Biochemist: What is the target, and where does the binder sit on it?

Structural biologist: It is a Streptomyces protein containing a peptidoglycan binding-like domain, and our sequence may be just one domain of it. The binder, a nanobody, starts out against a helix near the target's C-terminus and a neighbouring loop. All the structures and binding outcomes here are computed predictions, not experimental measurements.

Biochemist: The target sequence is: MLTGGTLVAALVLAGAPALATPQHSAAQPVRAVTHGSVDVCNFTKSRPTLKLGSSGSAVRQAQCYLNHSLTGRDLAVDGQFGPVTQQATLRFQQCAGIGVDGVVAAQTWSFLVFWGNSTAFVC

The starting nanobody is: EVQLVESGGGLVQAGGSLRLSCAASGSISGVYLVGWYRQAPGKQRVVVASIESGGTTYYSNSVKGRFTISRDNAKNTVYLQMNSLKPEDTAVYYCWLMDLYSGEYWGQGTQVTVSS

Backbone model:
Amino acid sequence: MLTGGTLVAALVLAGAPALATPQHSAAQPVRAVTHGSVDVCNFTKSRPTLKLGSSGSAVRQAQCYLNHSLTGRDLAVDGQFGPVTQQATLRFQQCAGIGVDGVVAAQTWSFLVFWGNSTAFVC
Amino acid sequence: EVQLVESGGGLVQAGGSLRLSCAASGSISGVYLVGWYRQAPGKQRVVVASIESGGTTYYSNSVKGRFTISRDNAKNTVYLQMNSLKPEDTAVYYCWLMDLYSGEYWGQGTQVTVSS
């Protein structure tokens, strides 16, 4: 389980099948890197709290980050925070090990910015 | 490449305090996020506290008001002051950082055990 201190891909191979691997979560860490200073999602820089029923450019921004952060995710970037967006938010939060409430507030925004601009998926 | 080494863990009675330290092998000035996760036995590893590059802090609801995260950029060290400790704070505590350019890094962990 504990595989800190390395990028961890190989270590996780040896010990992981019996427990959670997680990448940290440690699946090996293929180190997440970003596209430099350019944000891949460019709808707004605003970071309001988003939840079921929210709409607008900030919802588009979160949807864009979710698509870049989760394998197999292809949300319509429609600016409508519906049940599918909520479910993607919950999955993101679970995988990142942050508060799992389906609400995009300050912490979830910070993690979305990182993972959304990463060349790797959070899960 | 950044290596993170935690220290300061141990056994403490409920109501007591501990201070965790995390020494980084490289500069932490300007790093996007740095902080602490913890993993209790049989549980998922979850965030405890973090600091953004601009200085904004986050605390999970379970530790707000009891824990304080800080950093010393000159020493490339992150601290977690843990006060009013409870048995449910028992976990392995991991230092971690996210650099937008070079990625995510983890320490090896330090055990904190809070006895009742």

Numbering sequentially along each chain, without an antibody scheme, what touches what?

Structural biologist: The target's helix presents Phe111, Val113, Phe114 and Trp115, a hydrophobic surface covered by the binder's Tyr32 and Leu33 in CDR1 and Trp96 and Met98 in CDR3. Tyr32 hydrogen-bonds to the backbone of target Ser110. In CDR2, Glu52 also bonds to that serine, and Tyr58 rests against target Gln107. Framework residues Tyr37, Gln44 and Val47 bond to the target's backbone at Ala96, Gln94 and Gly97, respectively.

Biochemist: How is binding affected by L33V?

Structural biologist: Very negatively, the prediction says. Leu33 lies against target Ser110 and Phe111, whereas the mutant cannot be placed reliably. Valine may be too short to reach them.

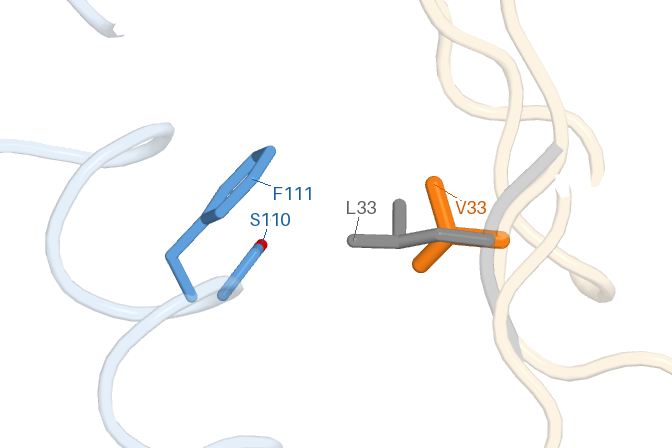
L33V near target Ser110 and Phe111, with the old side chain gray, the new one orange and target residues blue. In every panel, a dashed line is a polar contact in that particular model; only those that persist from model to model count as bonds in the text.

Biochemist: Suppose Y101F and E104R are introduced together in CDR3. What happens?

Structural biologist: Binding is expected to weaken, and the docking becomes uncertain. Tyr101 only grazes target Val33 and Thr34, and Glu104 grazes Phe114 and Trp115. One change removes a hydroxyl and the other reverses a charge, and their effects cannot be separated.

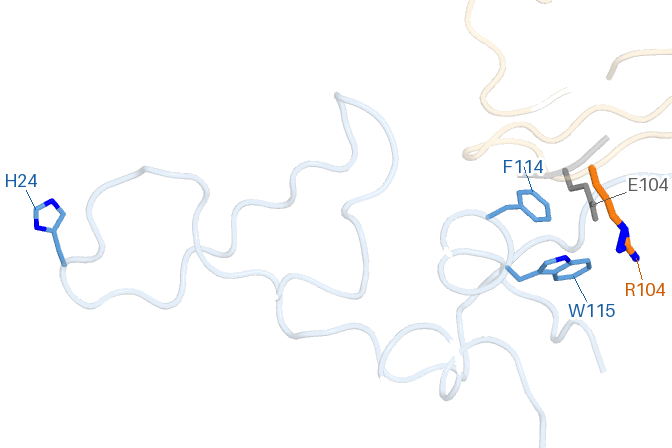
E104R with target His24, Phe114 and Trp115.

Biochemist: Would a Y58L mutant be preferred over the best design so far?

Structural biologist: No, the starting design is predicted to bind far better. Tyr58 lies against target Gln107, and with leucine no dependable arrangement emerges. A flat ring may suit glutamine's planar amide better.

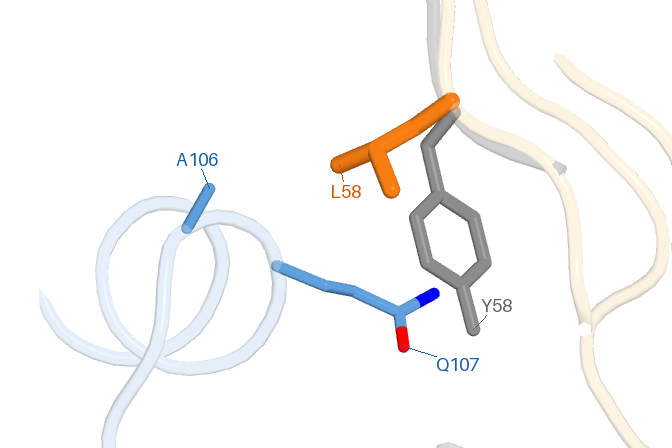
Y58L beside target Ala106 and Gln107, overlaid on the earlier pose.

Biochemist: With L33I, would the binder hold the target more firmly?

Structural biologist: No, far less firmly in the prediction, with no reliable placement. Isoleucine matches leucine in size but, like valine, branches next to the backbone. That suggests the spot by target Ser110 and Phe111 is sensitive to shape.

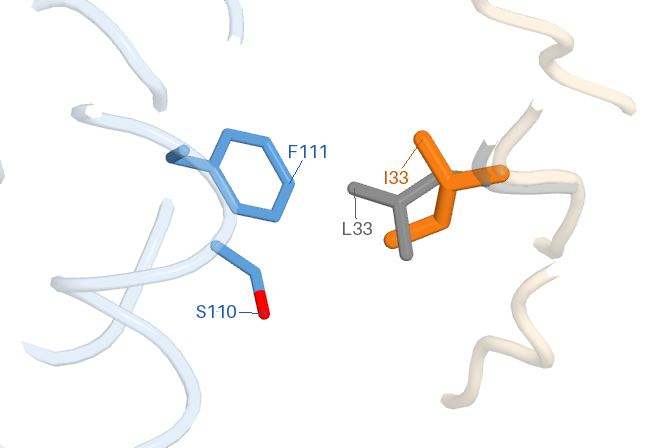
L33I beside target Ser110 and Phe111, overlaid on the earlier pose.

Biochemist: Is binding increased, decreased or unchanged by S102G?

Structural biologist: Greatly decreased, as computed, and the mutant's position is unresolved. Ser102 only brushes target Ala32, so contacts don't explain this. Glycine might make CDR3 too flexible.

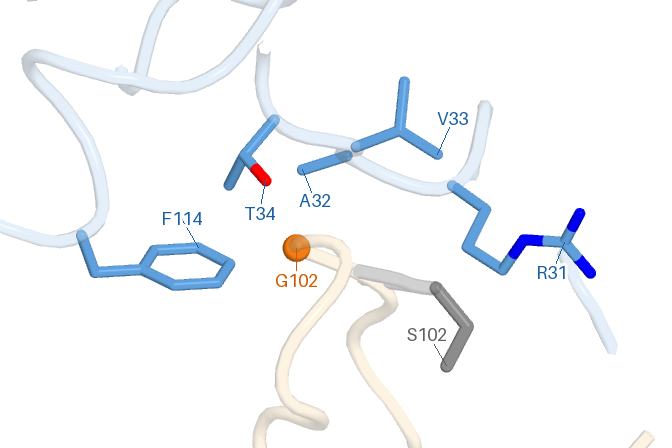
S102G with target Arg31 to Thr34 and Phe114, overlaid on the earlier pose.

Biochemist: What do Y58P and L100V together do to binding?

Structural biologist: They are predicted to hurt it badly, leaving no trustworthy complex. Proline removes the ring against target Gln107 and constrains the backbone, while valine shortens a CDR3 leucine that skims target Val33, Thr34 and Phe114. Either could be responsible.

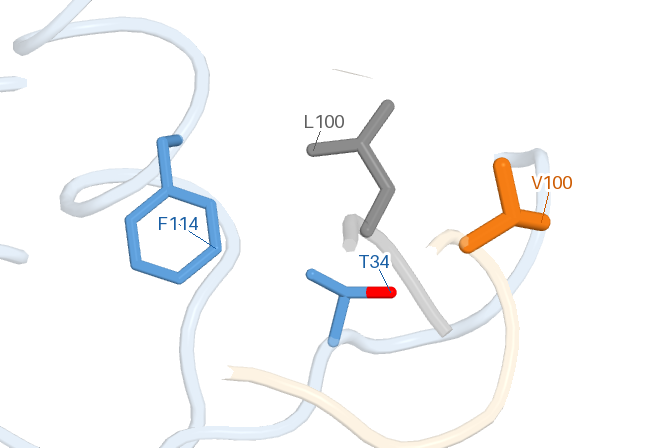
L100V with target Thr34 and Phe114, overlaid on the earlier pose.

Biochemist: Suppose we introduce Y32W and M98W. What then?

Structural biologist: Predicted binding falls steeply, and the docking is unreliable. Tyr32 bonds to target Ser110 and covers Val113 and Phe114, while Met98 nestles against Phe111, Phe114 and Trp115. The tryptophans may crowd this surface, and the tyrosine hydroxyl is gone too.

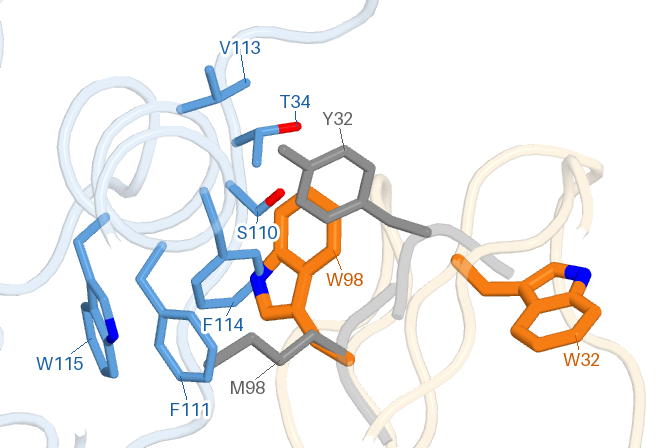
Y32W and M98W with target Ser110, Phe111 and Val113 to Trp115, overlaid on the earlier pose.

Biochemist: Would a mutant with E104L and Y105K be preferred?

Structural biologist: Yes, it is predicted to bind better, and it becomes the best design so far. Where Glu104 hardly meets target Phe114 and Trp115, leucine settles against both. Position 105 makes no lasting contact either way. The binder shifts, and its Val47 gains contact with target Gly97 and Phe111. Placing a hydrocarbon beside aromatic rings is the likelier cause, though the changes come as a pair.

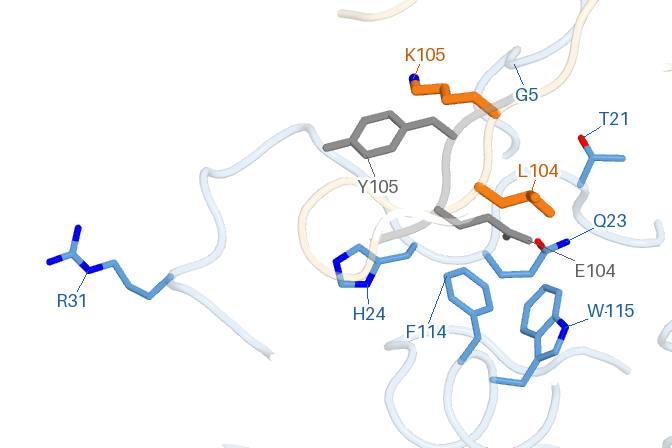
E104L and Y105K with target residues including His24, Phe114 and Trp115.

Biochemist: With L33M and K105Y added, would it hold more firmly?

Structural biologist: Yes, more firmly by prediction, so this is now the best design so far. In the preceding design Leu33 reaches only target Phe111, but methionine spans Ser110 as well. The binder shifts and Glu52 regains its hydrogen bond to Ser110. The restored Tyr105 still has no stable contact. Methionine's flexible, unbranched chain plausibly fits better, although it isn't tested alone.

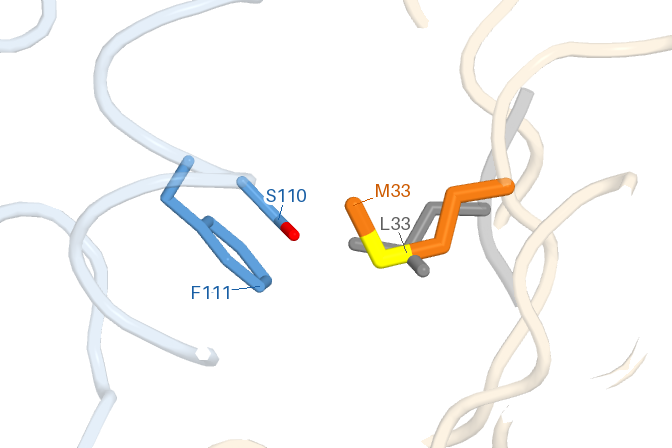
L33M with target Ser110 and Phe111.

Biochemist: How would you classify M33L with G103W?

Structural biologist: As a large decrease in predicted binding. The binder takes up a different pose, with Leu33 keeping target Ser110 but losing Phe111. Gly103 only skims Phe114, while tryptophan lies against target Gly36, Ser37 and Val38. New contacts need not help if the rest of the interface is rearranged.

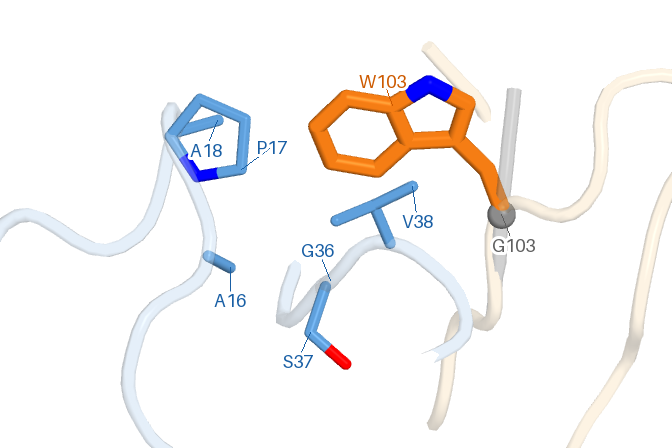
G103W with target Ala16 to Ala18 and Gly36 to Val38, the old binder overlaid on the new pose.

Biochemist: How is binding affected by L100S and Y105V?

Structural biologist: Negatively, in the model. Leu100 now rests on target Phe114, whereas serine, in a shifted pose, only brushes target Pro29, Val30 and Arg31. Position 105 stays out of steady contact, so the lost hydrophobic cover is the likelier cause.

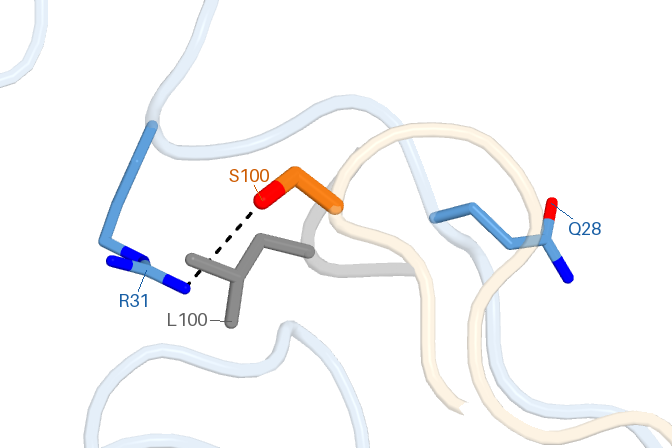
L100S with target Gln28 and Arg31, the old binder overlaid on the new pose.

Biochemist: Suppose the changes are L100R and L104I instead?

Structural biologist: Binding would probably weaken, the prediction says. Ile104 keeps leucine's contacts with target Phe114 and Trp115. But the binder shifts, and Arg100 leaves Phe114 to graze target Arg31 through Thr34. A charged residue seems a poor substitute there, though the isoleucine may contribute.

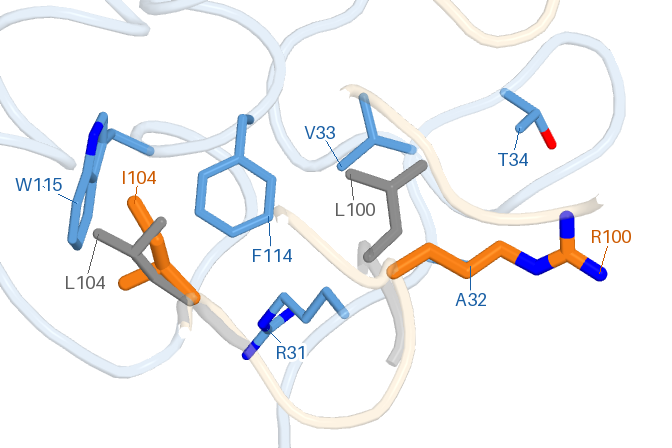
L100R and L104I with target Arg31 to Thr34, Phe114 and Trp115, the old binder overlaid on the new pose.

Biochemist: Would Y58L be preferred in this background?

Structural biologist: No, the best design so far is predicted to bind far better. Leucine touches target Ala106 as well as Gln107, but the binder moves and its Val47 loses the snug contact with target Gly97. With the earlier result, this suggests tyrosine helps set the binder's orientation.

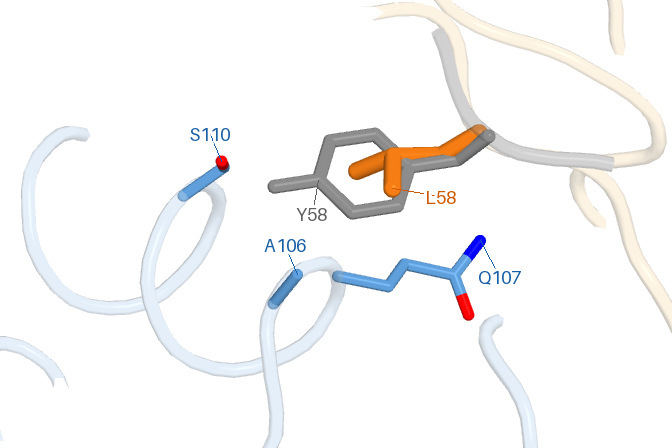
Y58L with target Ala106, Gln107 and Ser110.

Biochemist: With D99I in CDR3, would the binder hold more firmly?

Structural biologist: Yes, that is the prediction, and it becomes the best design so far. Both aspartate and isoleucine merely brush target Phe114. The gains lie next door: as the pose shifts, Leu100 reaches target Val113, and Tyr101 reaches Ser37 and Val38. I infer an indirect effect, with the uncharged, branched residue helping the loop lie against the target.

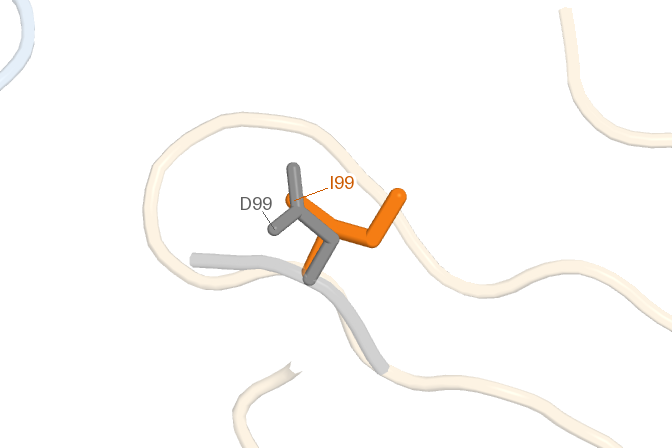
D99I with the old binder overlaid on the new pose and no target residue close enough to draw.

Biochemist: Increased, decreased or unchanged with Y32Q and M98W?

Structural biologist: Sharply decreased in the prediction, with no credible docking. Glutamine gives up the ring covering target Ser110, Val113 and Phe114, and tryptophan replaces the pliable methionine against Phe111 and Phe114. M98W is common to both poor mutants at these positions, but is never isolated.

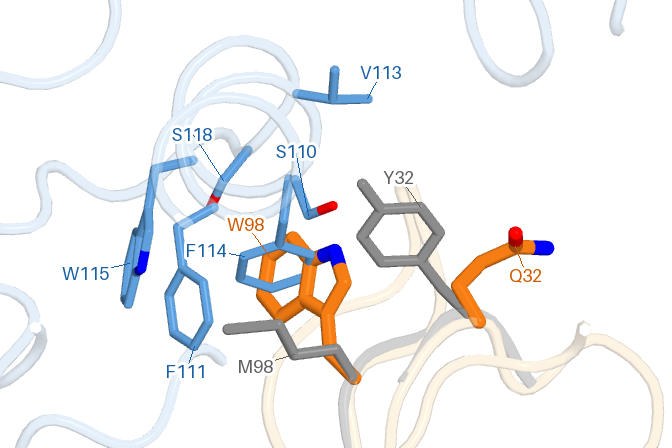
Y32Q and M98W with target Ser110, Phe111 and Val113 to Trp115, overlaid on the earlier pose.

Biochemist: What is the effect of M98V with L100N?

Structural biologist: Strongly negative, as computed, and the placement is uncertain. Met98 covers target Phe111 and Phe114, and Leu100 covers Val113 and Phe114. A shorter residue and a polar one probably leave that hydrophobic patch poorly buried.

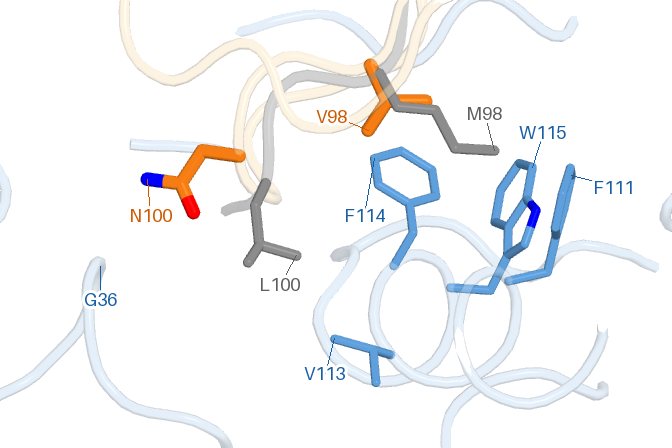
M98V and L100N with target Phe111 and Val113 to Trp115, overlaid on the earlier pose.

Biochemist: Suppose S102D is introduced. What happens?

Structural biologist: Predicted binding changes little, so we keep serine. It only grazes target His24, and aspartate has no persistent partner. The pose shifts, with Tyr58 losing target Ala106 and Tyr101 losing its close fit against Asp39, at no evident cost.

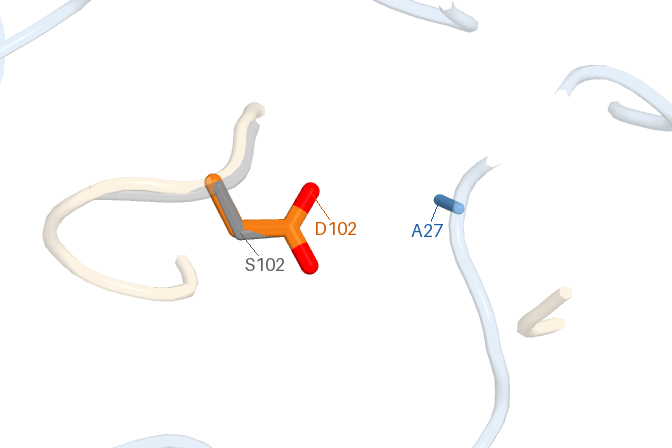
S102D near target Ala27, the old binder overlaid on the new pose.

Biochemist: Would a mutant with E52Y and S102V be preferred?

Structural biologist: No, it is predicted to bind far worse and cannot be docked with confidence. Tyrosine puts a bulky ring where Glu52 hydrogen-bonds to target Ser110. That is a plausible cause, but Ser102, despite only brushing target His24, is sensitive to glycine, so valine could matter too.

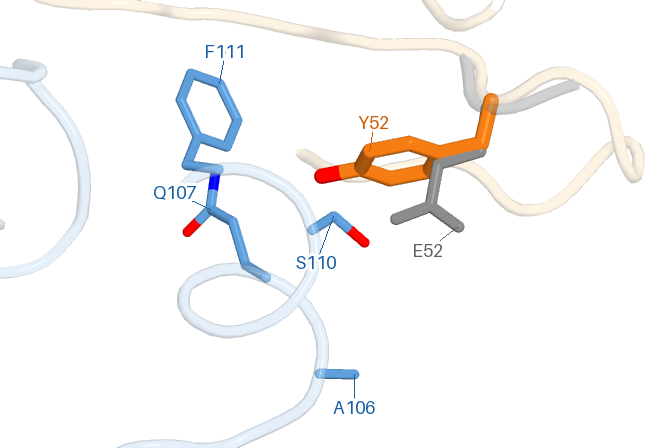
E52Y with target Ala106, Gln107, Ser110 and Phe111, overlaid on the earlier pose.

Biochemist: With L100A, would it hold more firmly?

Structural biologist: No, much less firmly in the model. Leucine covers target Val113 and Phe114, while alanine keeps no steady contact. As the binder shifts, Met33 loses target Ser110, Tyr58 loses Ala106 and Tyr101 loses Val38. This single change suggests Leu100 braces the wider interface.

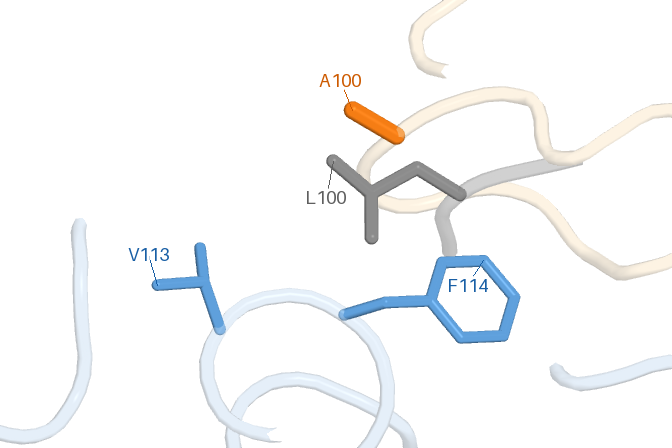
L100A with target Val113 and Phe114.

Biochemist: Which design is best overall?

Structural biologist: The one carrying L33M, D99I and E104L. It is predicted to bind far better than the start, with a confidently modelled interface.

Its sequence is: EVQLVESGGGLVQAGGSLRLSCAASGSISGVYMVGWYRQAPGKQRVVVASIESGGTTYYSNSVKGRFTISRDNAKNTVYLQMNSLKPEDTAVYYCWLMILYSGLYWGQGTQVTVSS

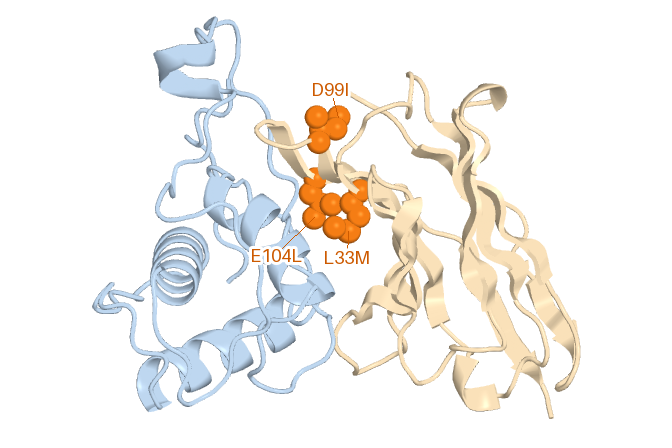
The final complex, with the target pale blue, the binder pale orange and side chains that differ from the start as orange spheres.

Biochemist: So what does this target want from a binder?

Structural biologist: The predictions favor hydrophobic cover for the target's Phe111, Val113, Phe114 and Trp115. The binder supplies it through Tyr32, flexible methionines at 33 and 98, Trp96, and leucines at 100 and 104. Isoleucine is favored over aspartate at 99, apparently by helping CDR3 settle, with Tyr101 lying along target Gly36 to Asp39 and bonding to the Asp39 backbone.

Around that core, they favor keeping the hydrogen bonds from Tyr32 and Glu52 to target Ser110, the Tyr58 ring against Ala106 and Gln107, and Val47 paired backbone to backbone with Gly97.

They disfavor valine or isoleucine at binder position 33, leucine at 58, glycine at 102, and small or polar residues at 100. Added aromatic bulk at 32, 52, 98 or 103 also looks unfavorable, though that evidence comes only from paired changes.